Exploring a minibinder interface on ribonuclease VapC

On the surface of the bacterial ribonuclease VapC, a helix near the start of the sequence lies beside a strand from its very end. A 69-residue minibinder covers this patch with its third and fourth helices. All structures and binding outcomes here are computed, not measured.

Target sequence: MRWAILDTNVYIGHWERRLYEATLTAVRQAFVVRHSAVVLSELRRGARTREARRLVEALAQRAATPWEPNAEDWWQAGRLIRTIGDASGWDTSKRRDFQNDALIALTARRHGATVVTANSRDFGLLARELDIAVLPV

Starting binder: SKEDLVRAVKNGNREKAVEATKEIIKDNPGKTYDELIKDILNFVKKEPDRDIREATIEIALEAIAKYKQ

This is the structural model for those sequences.
Amino acid sequence: MRWAILDTNVYIGHWERRLYEATLTAVRQAFVVRHSAVVLSELRRGARTREARRLVEALAQRAATPWEPNAEDWWQAGRLIRTIGDASGWDTSKRRDFQNDALIALTARRHGATVVTANSRDFGLLARELDIAVLPV
Amino acid sequence: SKEDLVRAVKNGNREKAVEATKEIIKDNPGKTYDELIKDILNFVKKEPDRDIREATIEIALEAIAKYKQ
Repeated sequence: MRWAILDTNVYIGHWERRLYEATLTAVRQAFVVRHSAVVLSELRRGARTREARRLVEALAQRAATPWEPNAEDWWQAGRLIRTIGDASGWDTSKRRDFQNDALIALTARRHGATVVTANSRDFGLLARELDIAVLPV
Repeated sequence: SKEDLVRAVKNGNREKAVEATKEIIKDNPGKTYDELIKDILNFVKKEPDRDIREATIEIALEAIAKYKQ
């Protein structure tokens, strides 16, 4: 049985627009879904309505032991952002905004998990640098 | 066909299962990732073997992710 983590945009798209329902059903049947502490933090930061906060809190309760970046993941995130950003011509703002994606990818790699994401561009760039599986939605 | 996909999984032939999924994508060019997965989920409900259902779903997820634009 293989691990998967869902990126922030998958939760938001599903909750707000009812997207990805069949794909999420399929992922839960074919994978064991684990949770990223980075994703949970992003969901909490963006939850501005009572309903959004309720959904994020319920998810956090189900995510008993979320996976978190370790010190090596943080260290390698700096290298990835520099490498990819230099090749892509990114300014400081984009490099800063990419950090959470890098941390999610590095944590997934360390656990051997597939990343399920609606941001296939950014995770495609990460997959070229890291040996990770990405499942775009 | 979805029948070809499940048959390939039953025979342990991952390459044929991927090819069958590519044909499903080609035959349904207006369907999204989610719509294609929904069709496959509905079809595999008929399969009594849980291991075959899960393997079919896994292969479909991977092949659709790789070959559907």

Each variant swaps binder residues in the reference, the best design so far, and is compared with it.

Q: What do D34Y, E58L, L61W and A65I do together? D34 hydrogen-bonds to target A22 and T23, E58 pairs with target R2, and L61 and A65 both touch target L135.

A: Predicted binding is far weaker, with no reliable bound arrangement. Lost polar contacts or added bulk could be responsible.

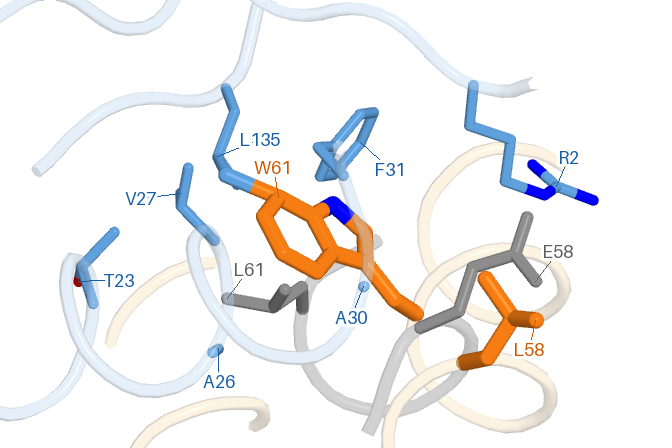
L61W and E58L near target R2, V27 and L135, with old side chains gray, new ones orange and target residues blue. Throughout, dashed lines are the polar contacts of just the one model drawn; the text follows the consensus of the predictions, so the two can differ.

Q: What about D34L, I37V, E58A and E62K? D34 and I37 touch target A22, while both glutamates form salt bridges with target R2.

A: This is expected to be a far weaker binder, and its placement is uncertain. Removing three acidic contacts may be costly, but no swap is isolated.

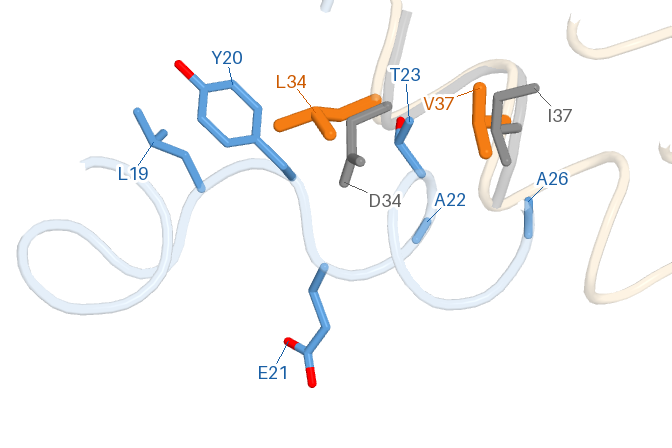
D34L and I37V overlaid on the reference pose, near target A22 and T23.

Q: How does Y33Q fare? Y33, on the binder's third helix, only grazes target T23 and P136.

A: Predicted binding is far stronger, and Y33Q enters the reference. Q33 hydrogen-bonds to the backbone of target P136 and rests against V137. The slimmer, flexible amide probably suits the target's tail better than a rigid ring.

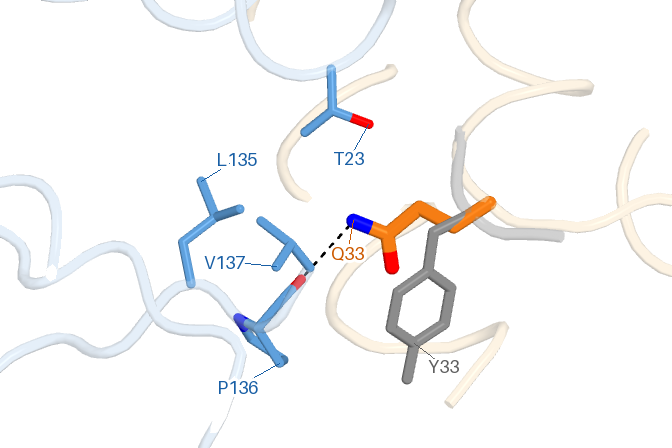
Y33Q beside target T23, P136 and V137.

Q: What happens with E58V, L61V, E62L and A65L, all on the fourth helix? The glutamates pair with target R2, L61 touches target A26, V27 and L135, and A65 meets target L135 and P136.

A: Modelled binding is much weaker, with no dependable pose. This face becomes greasier, but perhaps at the expense of both shape and charge pairing.

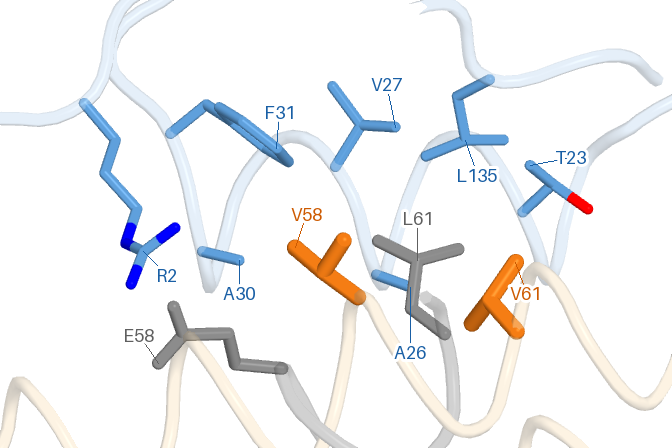
L61V and E58V near target R2, A26, V27 and L135.

Q: What does D34L do alone? D34 touches target Y20 and hydrogen-bonds to the backbone of target A22 and T23, plus the T23 side chain.

A: Predicted binding is far weaker, and the binder cannot be placed confidently. Aspartate likely caps the start of the target helix, accepting hydrogen bonds from exposed backbone NH groups. A leucine side chain cannot do that.

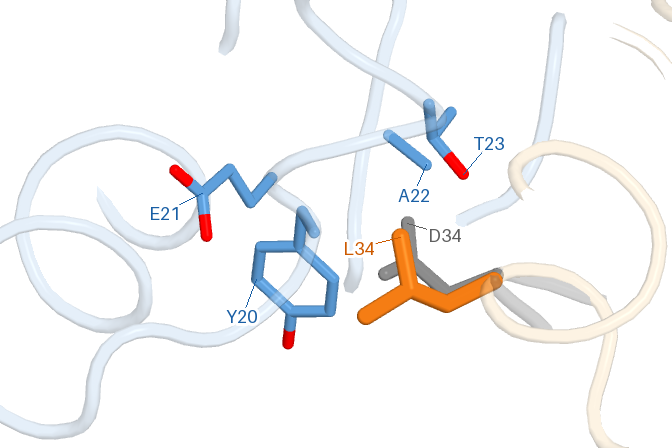
D34L overlaid on the reference pose, beside target Y20, A22 and T23.

Q: And E62Q? E62 shares target R2 with binder E58, each making a salt bridge.

A: The variant is expected to be a stronger binder and becomes the reference. Q62 only brushes target R2, F31 and L135, while binder L61 regains a contact with target F31. A neutral residue may sit more comfortably beside this hydrophobic patch.

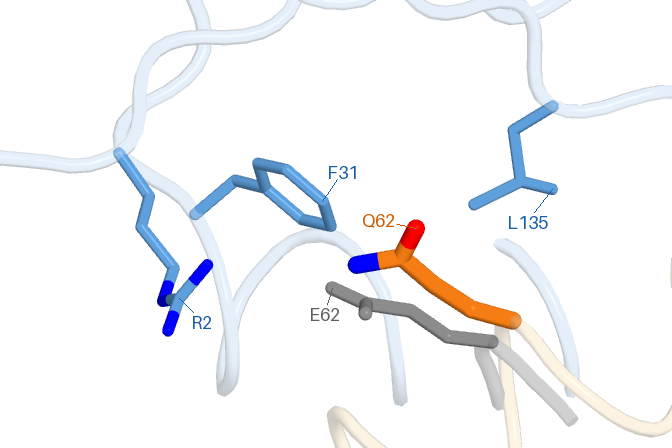
E62Q with target R2, F31 and L135.

Q: What comes of T21V, E54I, I57L and Q62F? T21 has no lasting target contact, E54 grazes target Q29, I57 touches target A26 and Q29, and Q62 makes only light contacts.

A: Predicted binding is stronger, so all four carry forward. F62 nestles against target F31, T114, A133 and L135, and I54 reaches target M1 and A30. L57 keeps the same partners, and V21 still has none. Added hydrophobic packing plausibly helps, though no single swap can take the credit.

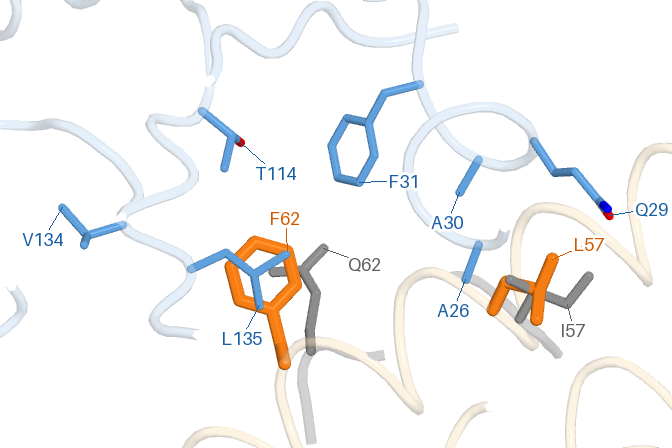
Q62F and I57L among target A26, Q29, F31, T114 and L135.

Q: How about D34Q, I54V, L57M and E58K? D34 holds the target helix's start, I54 touches target M1 and A30, L57 touches target A26 and Q29, and E58 pairs with target R2.

A: This gives weaker predicted binding. Q34 keeps the hydrogen bonds, but V54 loses target M1 and M57 makes only glancing contact. K58 trades the salt bridge for contacts with target M1, A30 and F31. Looser packing and altered charge may both contribute.

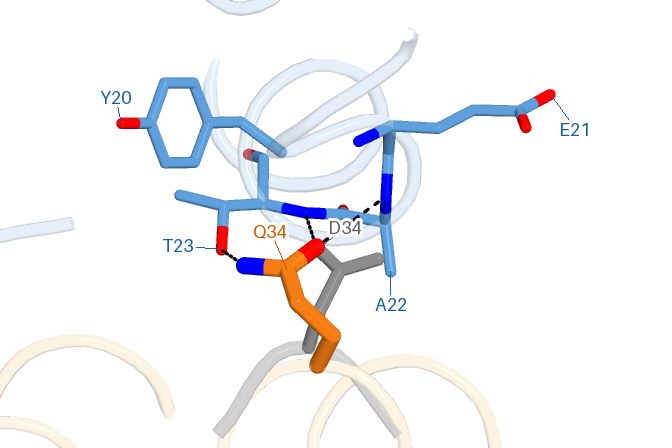
D34Q beside target Y20, A22 and T23.

Q: What does A65V change? In the reference, A65 now lightly touches target L135 and P136.

A: Binding is predicted to be weaker. V65 packs against both, but binder Q33 loses its hold on the target's tail and binder L57 loses target A26. The extra bulk may nudge the binder out of position.

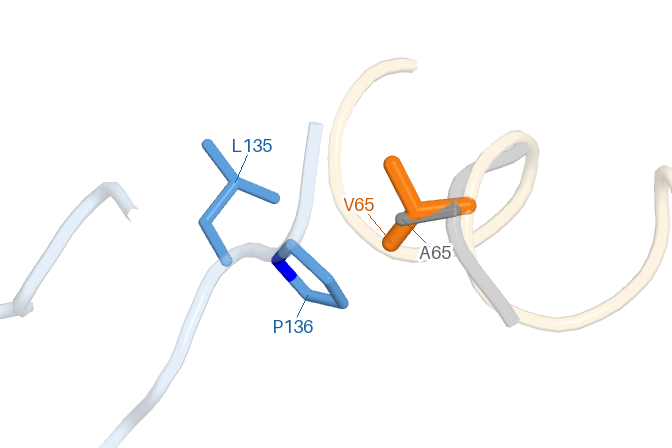
A65V next to target L135 and P136.

Q: What follows from D34S, K38Q, E58N and F62Y? D34 and K38 touch target A22, E58 pairs with target R2, and F62 covers the patch around target F31.

A: A far weaker binder is expected, and no convincing pose emerges. Possible causes include losing the acidic contacts and burying tyrosine's hydroxyl.

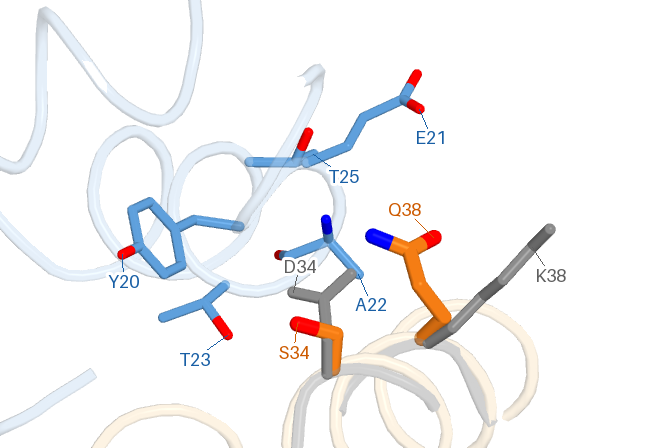
D34S and K38Q overlaid on the reference pose, near target Y20, A22 and T23.

Q: How does L61I compare? L61 lies against target T23, A26, V27 and L135.

A: Predicted binding is weaker. Of those partners, I61 retains only L135. Isoleucine is the same size as leucine but branches nearer the backbone, which apparently costs it contact with the target helix.

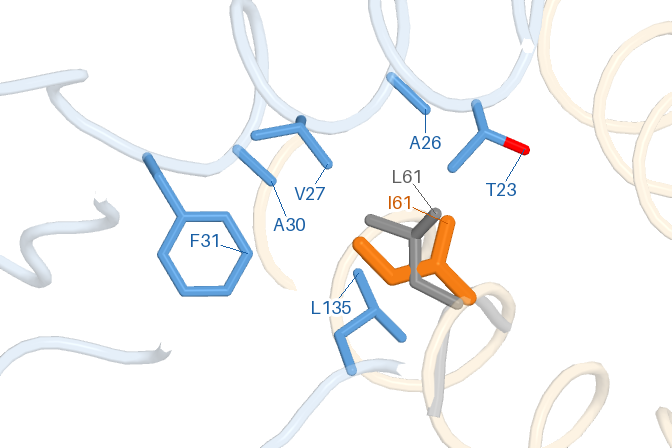
L61I among target T23, A26, V27 and L135.

Q: And L61P, replacing the same leucine between the target's helix and strand?

A: Computed binding is far weaker, with no trustworthy placement. Proline lacks leucine's reach and a backbone NH, so it probably removes packing and distorts the binder's fourth helix.

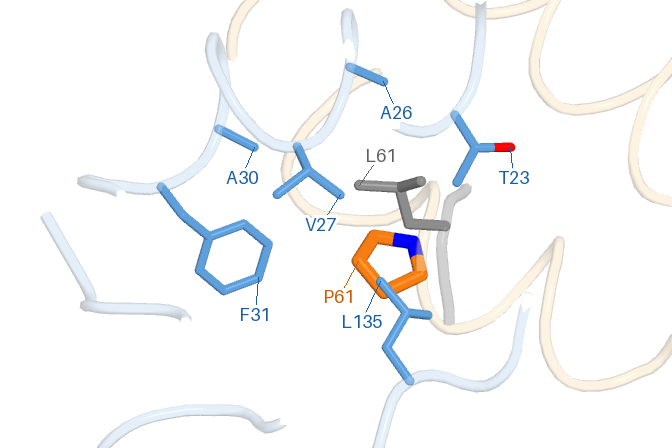
L61P overlaid on the reference pose, near target A26, V27 and L135.

Q: What is the effect of I54S? I54 rests against target M1 and A30.

A: Predicted binding is about the same, and the reference keeps I54. S54 hydrogen-bonds to the backbone of target Q29 and A30, which may offset the lost packing.

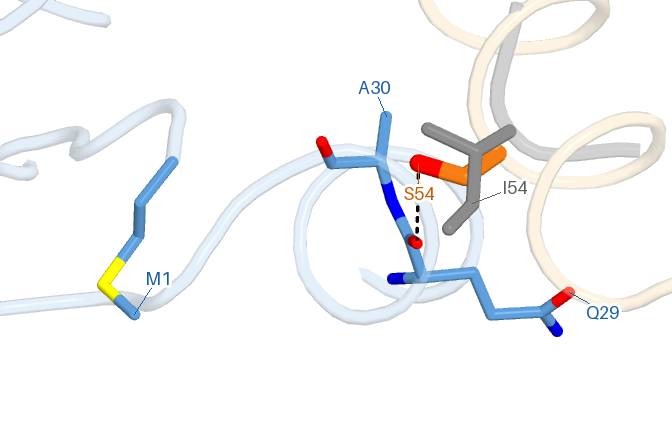
I54S with target M1, Q29 and A30.

Q: How do Q33R, D34H, L41F and E58I combine? Q33 holds the target's tail, D34 its helix start, L41 touches target A22, T25 and A26, and E58 pairs with target R2.

A: The result is expected to be a much weaker binder. R33 merely skims the tail, H34 loses the backbone hydrogen bonds, F41 shifts from target A22 to Q29, and I58 packs without a salt bridge. The polar losses may outweigh any new packing.

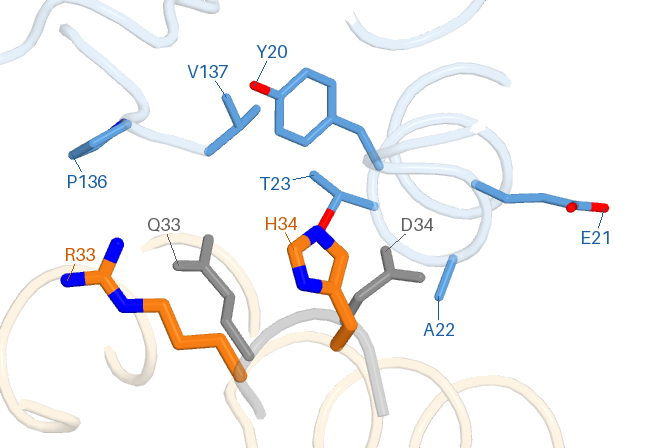
D34H and Q33R near target Y20, T23, P136 and V137.

Q: What about Q33L, L57K, F62M and A65K? Q33 bonds to target P136, L57 touches target A26 and Q29, and F62 packs against target L135, which A65 grazes.

A: Predicted binding is far weaker, leaving the pose unresolved. Leucine cannot replace glutamine's hydrogen bond, and the lysines may put charge against nonpolar surface.

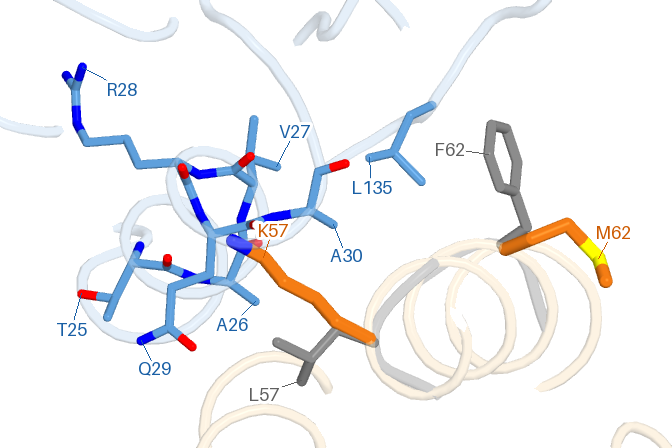
F62M and L57K overlaid on the reference pose, near target A26, Q29 and L135.

Q: What does I37G do? I37, on the third helix, touches target A22.

A: Modelled binding is far weaker, without a reliable pose. One lost contact hardly explains so large a drop; glycine may also destabilize the binder's helix.

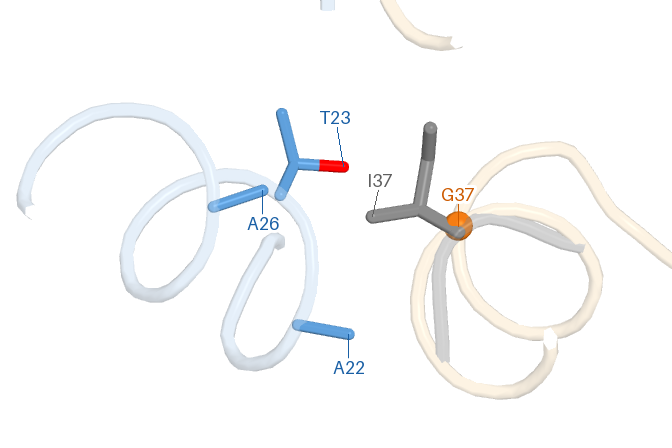
I37G overlaid on the reference pose, beside target A22, T23 and A26.

The best design carries T21V, Y33Q, E54I, I57L and E62F, the last by way of glutamine. Its predicted binding is far stronger than the starting binder's, and its interface is confidently modelled.

Final binder: SKEDLVRAVKNGNREKAVEAVKEIIKDNPGKTQDELIKDILNFVKKEPDRDIRIATLEIALFAIAKYKQ

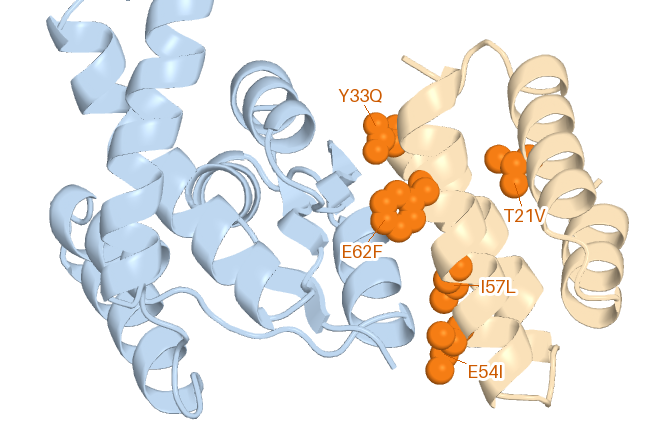
The final complex, with the target pale blue, the binder pale orange and side chains changed from the start as orange spheres.

The predictions favor a hydrophobic center flanked by well-placed polar groups. On the binder's third helix, that means aspartate at 34 for the start of the target helix, glutamine at 33 for the target's tail, and a packing side chain such as isoleucine at 37. On the fourth, they favor leucine at 61 to span the target's helix and strand, and a small alanine at 65. Position 62 benefits from neutral glutamine, and the best design puts phenylalanine there. Position 54 accepts either isoleucine or serine. E58 retains its salt bridge to target R2, though it is never tested alone.

The predictions argue against leucine at 34, glycine at 37, isoleucine or proline at 61, and extra bulk at 65. Added hydrophobic surface seems useful only where it fits and leaves the hydrogen bonds to the target's backbone intact.